Substitutions in a nanobody against a nitrite reductase small subunit

The target is the small subunit of nitrite reductase (NAD(P)H) from Micrococcales.

Target sequence: MSATWIPVCTMADLEVERGRAALIEGEQLALFLLSDGSVRAVSNLDPYSGAHVLSRGIVGSRTLVDGTEAPTISSPLHKQAWDLRTGVVLETQGKDDRSIPVFPVGVDGDRILIRWKETS

Starting nanobody, numbered sequentially along the chain: QVQLVETGGGLVQPGGSLRLSCTASGFTFDYSVMYWVRQAPGKGLEWLSGIGVFYANKSYARSVKGRFTISRDNAKNTLYLQMNSLQPDDTAVYFCVKVSYDTSTKTWKAYWGQGTQVTVSS

Modelled complex:
Amino acid sequence: MSATWIPVCTMADLEVERGRAALIEGEQLALFLLSDGSVRAVSNLDPYSGAHVLSRGIVGSRTLVDGTEAPTISSPLHKQAWDLRTGVVLETQGKDDRSIPVFPVGVDGDRILIRWKETS
Amino acid sequence: QVQLVETGGGLVQPGGSLRLSCTASGFTFDYSVMYWVRQAPGKGLEWLSGIGVFYANKSYARSVKGRFTISRDNAKNTLYLQMNSLQPDDTAVYFCVKVSYDTSTKTWKAYWGQGTQVTVSS
Repeated sequence: MSATWIPVCTMADLEVERGRAALIEGEQLALFLLSDGSVRAVSNLDPYSGAHVLSRGIVGSRTLVDGTEAPTISSPLHKQAWDLRTGVVLETQGKDDRSIPVFPVGVDGDRILIRWKETS
Repeated sequence: QVQLVETGGGLVQPGGSLRLSCTASGFTFDYSVMYWVRQAPGKGLEWLSGIGVFYANKSYARSVKGRFTISRDNAKNTLYLQMNSLQPDDTAVYFCVKVSYDTSTKTWKAYWGQGTQVTVSS
């Protein structure tokens, strides 16, 4: 049995560009269904405020200087923003870098699974 | 000031293994996405692997997937690369990299270590 993939919800539980909180083994994650149909999963914890609020933030996108589009999540509290693909902070509002955890997402039929912990 | 110091390189025979370490200072390592990059003689830079903040979002280039394993120890501010099944074309200088996005210039900034030489030869 692989402990790496945990089912968390179905595709029908998500709305495009709206975050949904999920609880996995005591940790809060934020799930985002994007307009291209992909699903992203990050920690729900805003590392600047200490509050579990990223699922209530604003989904956006940012064109980077190399021409690529990064899907983003902005904190509802303080306008910090992160790349939903990598967790890298893209806007610090003048503070130090605090990137966020990102979790691989799988889709099996209509079920959404999260790779929760690194395994062999 | 960001500092990254790689160690653990050396000479190894084909099929051998090495573990590289990168000790970080001058930034909050725990909150940083970290990468390994290499440069073979006469070649450009090749991204190898990345590791996300906490709980192990790890990614690998196809050339090293299954052979290399990235890991981190936040208590020691150290990034690791375990390299197995090494082949002569893995010969390169290996760099630890911290990447930040600079909102004001809309560019990526990369902070590099000095690199550590890995040579795979019989």

All structures and outcomes here are computed predictions, and none has been tested experimentally.

1. The first variant carries F54Y in CDR2, where the starting phenylalanine rests against target P101. Predicted affinity increases, and the variant becomes the parent, the design on which further substitutions are made. The tyrosine lies along target P101, V102, F103 and P104 and hydrogen bonds to the backbone of K117, while binder Y55 gains a bond to the backbone of target E118. The added hydroxyl probably anchors the ring where it can cover more of this loop.

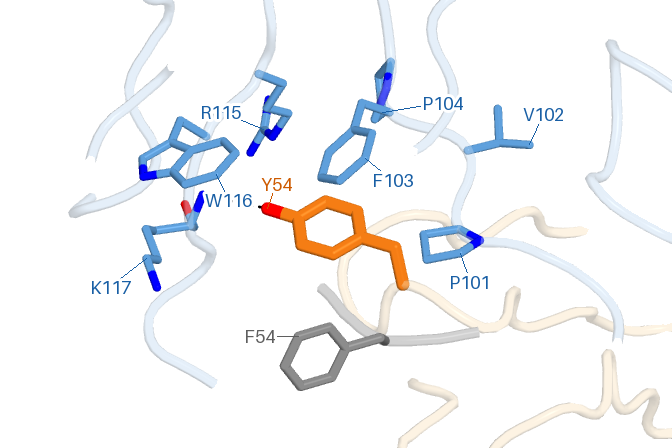
F54Y beside target P101 to P104 and R115 to K117, with the old side chain in gray, the new one in orange and target residues in blue. The close-ups each come from a single predicted structure, whose polar contacts are dashed; the text follows the consensus of the predictions, so the two can differ.

2. Y31T replaces a CDR1 tyrosine that lies against target P47 and R98 and shares a backbone hydrogen bond with S99. The variant is predicted to bind far worse, so Y31 stays. No reliable pose emerges, which leaves no new contacts to inspect. Threonine is presumably too short to cover the proline and arginine as the ring does.

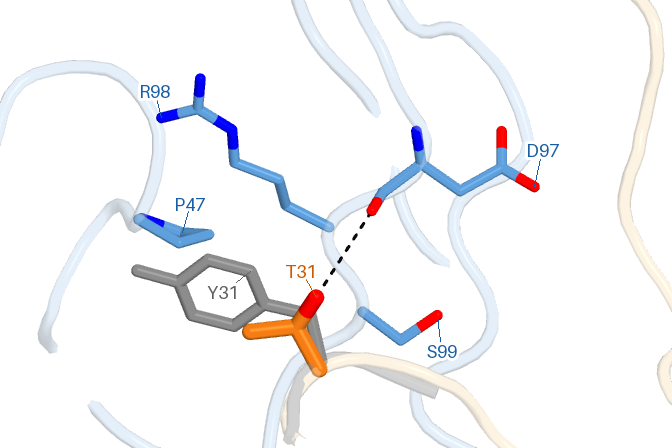
Y31T with target P47, D97, R98 and S99.

3. In CDR3, T103K changes a threonine that touches target E91. The substitution is computed to be favorable and is carried forward. Lysine keeps the contact and adds a salt bridge to the glutamate, so charge pairing is the likely source of the gain. Over in CDR2, binder N57 also picks up a hydrogen bond to the backbone of target V102 and a contact with P104, which may contribute.

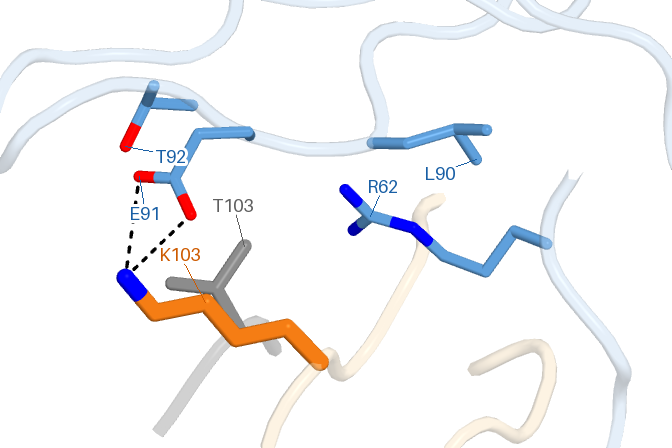
T103K with target R62, L90, E91 and T92.

4. T107G removes a CDR3 side chain that sits against target V65. Predicted affinity is higher, and this variant is the new parent. Glycine only grazes V65, so the contacts do not explain the improvement. One possibility is that its freer backbone lets the loop settle with less strain.

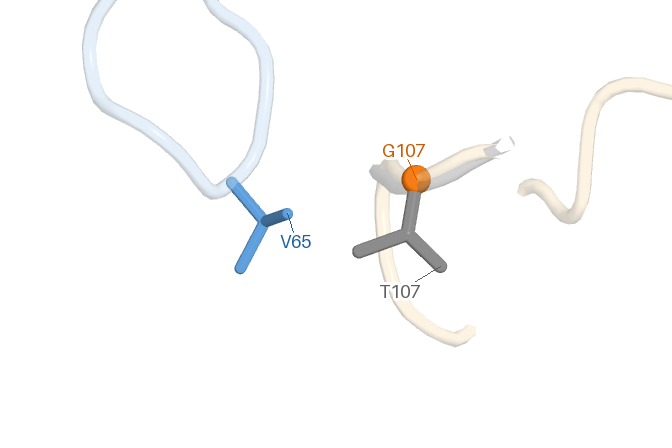
T107G next to target V65.

5. Y54I/W108I exchanges two aromatic residues for isoleucine. In the parent, Y54 covers target P101 to P104 and bonds to the backbone of R115 and K117, while W108 in CDR3 meets target L64, V88 and L90. Predicted affinity decreases sharply, and neither substitution is kept. I54 reaches only P101, I108 has no stable partner, and target E118 loses its hydrogen bond with binder Y55 and its contact with binder A56. Isoleucine seems too small to stand in for these rings, though the loss cannot be divided between the two sites.

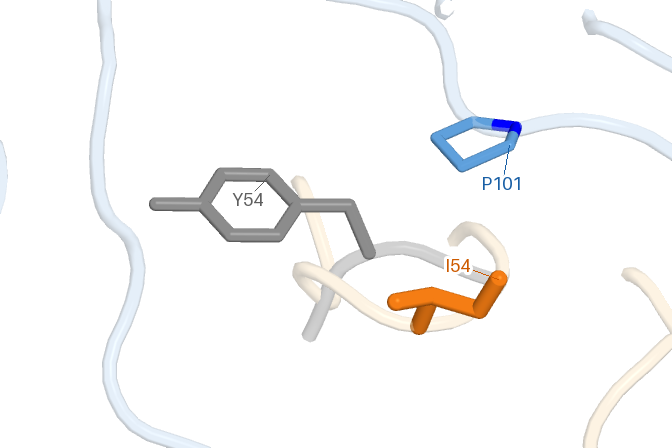
Y54I near target P101, with the old binder superimposed on the new pose.

6. V33Q puts a longer, polar side chain in place of a CDR1 valine that contacts target V88. This variant is predicted to bind much more weakly and is set aside. The glutamine hydrogen bonds to the backbone of target T86, and binder T28 gains a bond to target D96. However, binder Y54 comes away from target V102 and P104, and binder W108 from target L64. The new polar contacts apparently cannot pay for the lost nonpolar packing.

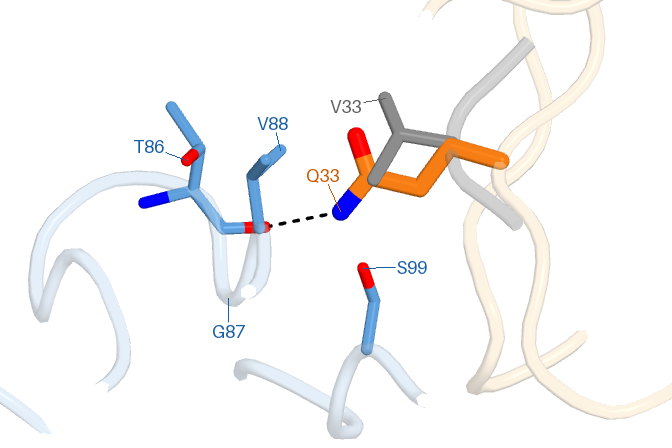
V33Q among target T86, G87, V88 and S99.

7. N57T alters the CDR2 asparagine that hydrogen bonds to the backbone of target V102 and touches both V102 and P104. Predicted affinity is lower, and the parent stands. Threonine preserves the hydrogen bond and the P104 contact but no longer nestles against V102, and binder Y54 loses target V102, F103 and P104. The hydrogen bond alone therefore seems insufficient to hold CDR2 as it sits in the parent.

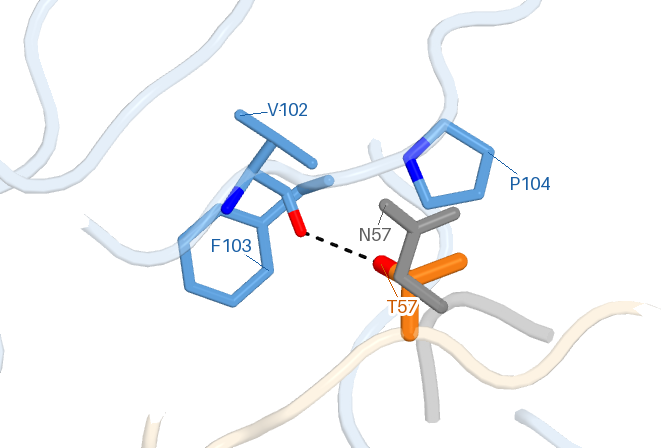
N57T with target V102, F103 and P104.

8. Y55F takes the hydroxyl off a CDR2 tyrosine that leans on target E118 and hydrogen bonds to its backbone. Predicted affinity is essentially unchanged, and the parent keeps Y55. Phenylalanine holds the contact without the bond. That bond is probably worth little, as often happens when water can satisfy the same groups.

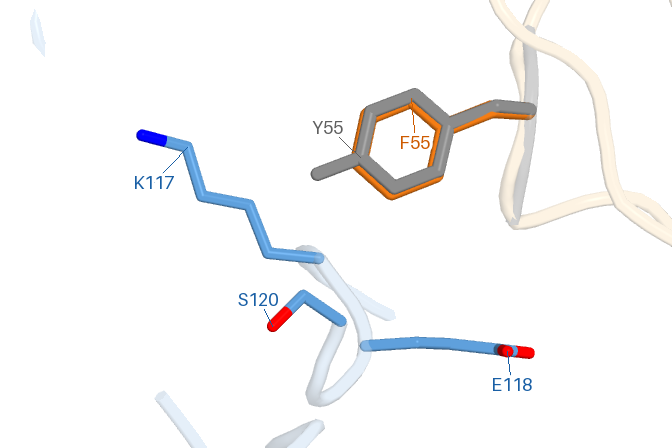
Y55F beside target K117, E118 and S120.

9. N57L offers a nonpolar side chain of similar size in place of the asparagine, with its bond to target V102 and its contacts with V102 and P104. The substitution is computed to be unfavorable and is dropped. Leucine retains only P104, and binder Y54 again separates from target V102, F103 and P104. It appears to disturb the fit of CDR2 while supplying nothing new in return.

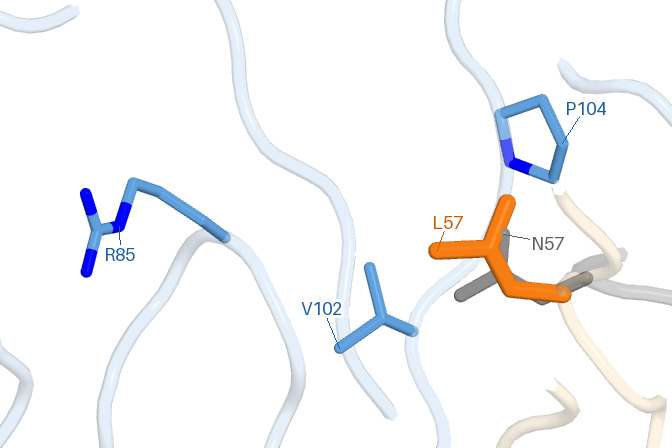
N57L with target R85, V102 and P104.

10. Y101W enlarges a CDR3 aromatic residue that lies against target R62, L64 and L90. Predicted affinity is much lower, so the tyrosine remains. Tryptophan touches the same residues, but hydrogen bonds disappear elsewhere, between binder N57 and target V102 and between the backbones of binder K106 and target V65. The larger ring may fit only by shifting the nanobody, with effects reaching as far as CDR2.

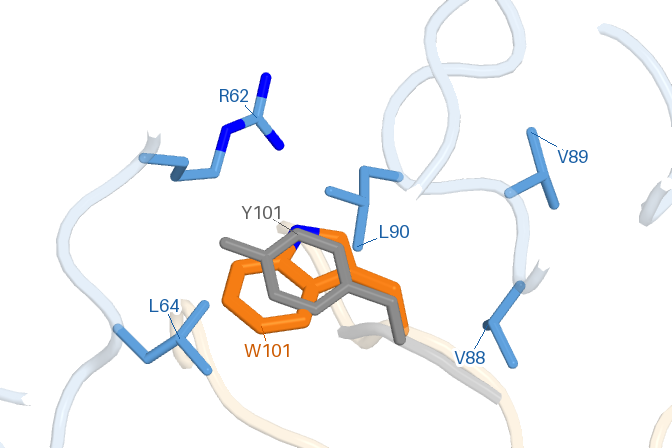
Y101W among target R62, L64, V88, V89 and L90.

11. V53A trims a CDR2 valine seated on target S99, I100 and P101. The variant is predicted to bind worse and is not retained. Alanine still reaches those residues, and binder A56 now meets target P101, but binder Y54 loses target V102, F103 and P104. The valine's extra bulk likely fills this spot better and helps position the neighboring tyrosine.

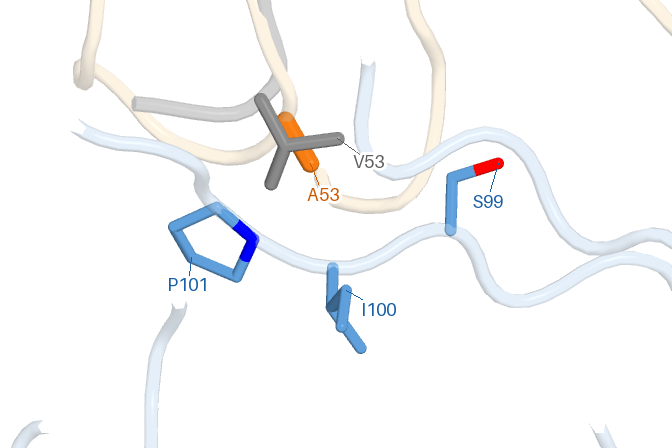
V53A against target S99, I100 and P101.

12. N57G deletes the side chain that sits by target V102 and P104 and bonds to the V102 backbone. Predicted affinity decreases, leaving the parent as it is. Glycine makes only glancing contact with either residue, and binder Y54 gives up the same contacts as with threonine or leucine at position 57. Here too, the likely cost is packing that is lost and not replaced.

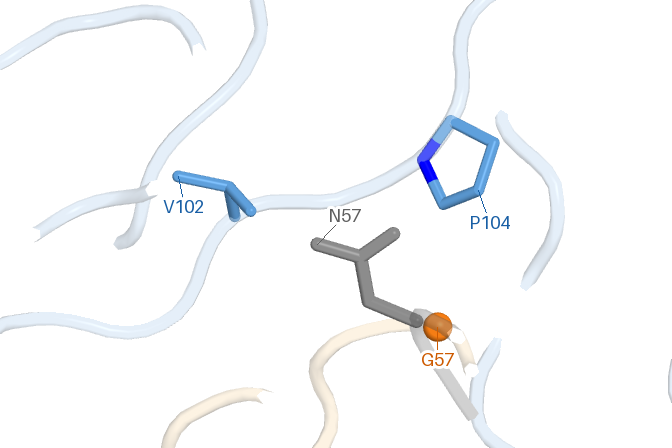
N57G near target V102 and P104.

13. Y31Q/N57F changes both the CDR1 tyrosine on target P47 and R98 and the CDR2 asparagine on target V102 and P104. The pair is computed to be strongly unfavorable and is discarded. Q31 keeps R98 and the backbone bond to target S99 but loses P47, and F57 touches only P104. Binder A56 gains target F103, while binder Y54 loses target V102 to P104. Both substitutions plausibly contribute, although this variant cannot separate them.

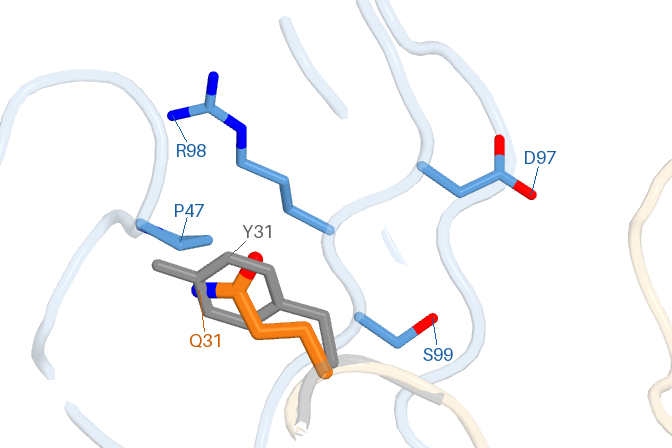
Y31Q with target P47, D97, R98 and S99.

14. V53D introduces a negative charge where the binder's valine meets target S99, I100 and P101. The variant is predicted to bind far more weakly, and V53 is kept. The complex cannot be placed with confidence, so any explanation rests on chemistry. Burying a carboxylate against isoleucine and proline would strip it of water without offering a compensating charge.

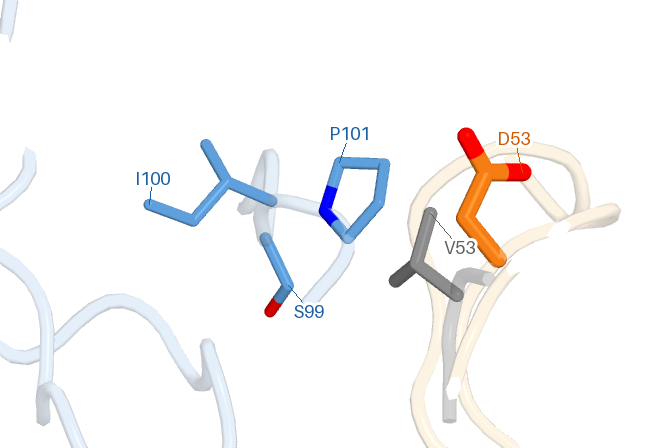
V53D with target S99, I100 and P101.

15. Y31G/T105I removes the CDR1 ring that covers target P47 and R98 and replaces a CDR3 threonine that just brushes target V65. Predicted affinity decreases steeply, and the parent is retained. G31 keeps only the backbone bond to target S99, and I105 finds no lasting contact. Binder T28 gains a hydrogen bond to target D96, while binder Y55 loses its bond to target E118. Given Y31T, the missing ring is the likelier cause, but T105I is not tested alone.

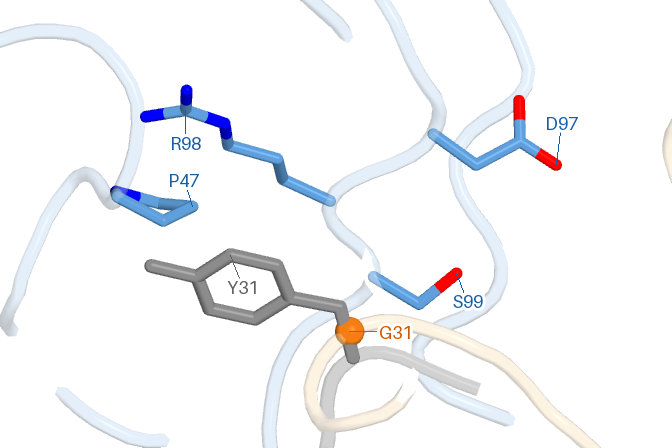
Y31G with target P47, D97, R98 and S99.

16. V33I adds one carbon to the CDR1 valine that contacts target V88. Predicted affinity is lower, so valine stays. Isoleucine keeps V88 and also reaches target G87 and S99, so the contacts alone do not account for the result. Taken with V33Q, it suggests a snug site where extra length is unwelcome and added polarity costs more still.

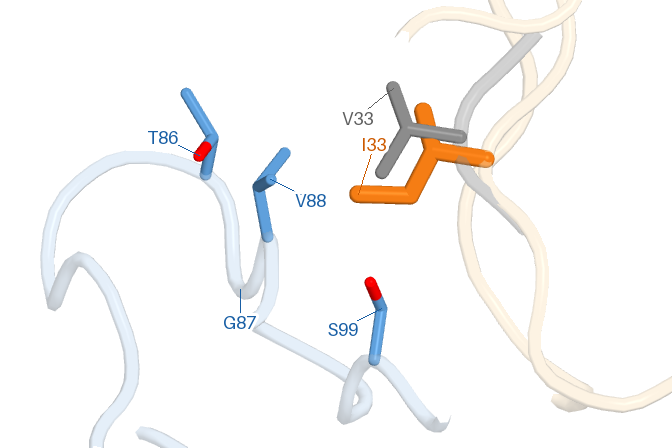
V33I among target T86, G87, V88 and S99.

17. Y55S/N57W makes two changes in CDR2, at the tyrosine that contacts and bonds to target E118 and at the asparagine that bonds to target V102 and touches V102 and P104. This variant is predicted to bind more tightly and becomes the parent. S55 scarcely reaches E118, while W57 spans target T86, V102 and P104 and hydrogen bonds to the T86 backbone. Binder A56 gains target P101 and F103 as binder Y54 loses P101, V102 and F103. Unlike the other replacements at position 57, tryptophan reaches a new partner, which may offset the lost Y54 packing. Serine may give the loop room to adjust, and neither substitution can be credited alone.

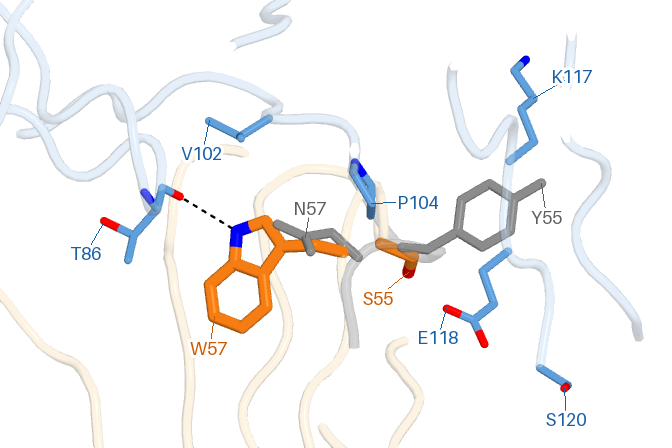
Y55S/N57W with target T86, V102, P104, K117, E118 and S120.

The best design of the series is variant 17, which carries F54Y/Y55S/N57W/T103K/T107G. Its interface is modelled with confidence, and its predicted affinity is far higher than that of the starting nanobody.

Final sequence: QVQLVETGGGLVQPGGSLRLSCTASGFTFDYSVMYWVRQAPGKGLEWLSGIGVYSAWKSYARSVKGRFTISRDNAKNTLYLQMNSLQPDDTAVYFCVKVSYDKSTKGWKAYWGQGTQVTVSS

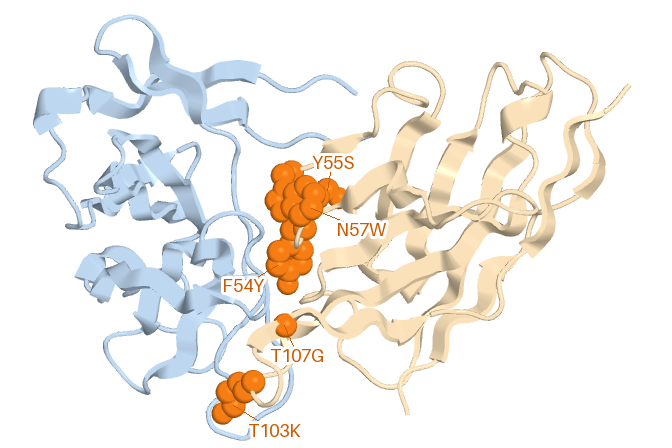
The whole final complex, with the target in pale blue, the binder in pale orange and the side chains that differ from the start as orange spheres.

Against this target, the predictions favor aromatic rings on its proline-containing and nonpolar patches, with small nonpolar residues between them. Binder Y31 covers target P47 and R98, binder Y101 meets target R62 and L90, and binder W108 lies on target L64, V88 and L90. Valine is preferred at binder position 33, facing target V88, and at 53, facing target S99 to P101. In CDR3, binder K98 and S100 engage target D97 in both the starting and final designs, lysine at 103 pairs with target E91, and glycine is preferred to threonine at 107.

The target loop from P101 to P104 is best served by broad coverage from CDR2. This comes either from Y54 with N57, or from A56 and W57 in the presence of S55, where Y54 is no longer a main contact. The hydroxyl of binder Y55 appears dispensable.

The predictions disfavor removing the ring at binder position 31, lengthening 33, putting alanine or aspartate at 53, enlarging 101 to tryptophan, and replacing the rings at 54 and 108 together. Threonine, leucine and glycine at 57 also lower predicted affinity. A new hydrogen bond or extra contact is a poor guide by itself, and has to be weighed against what the rest of the interface gives up.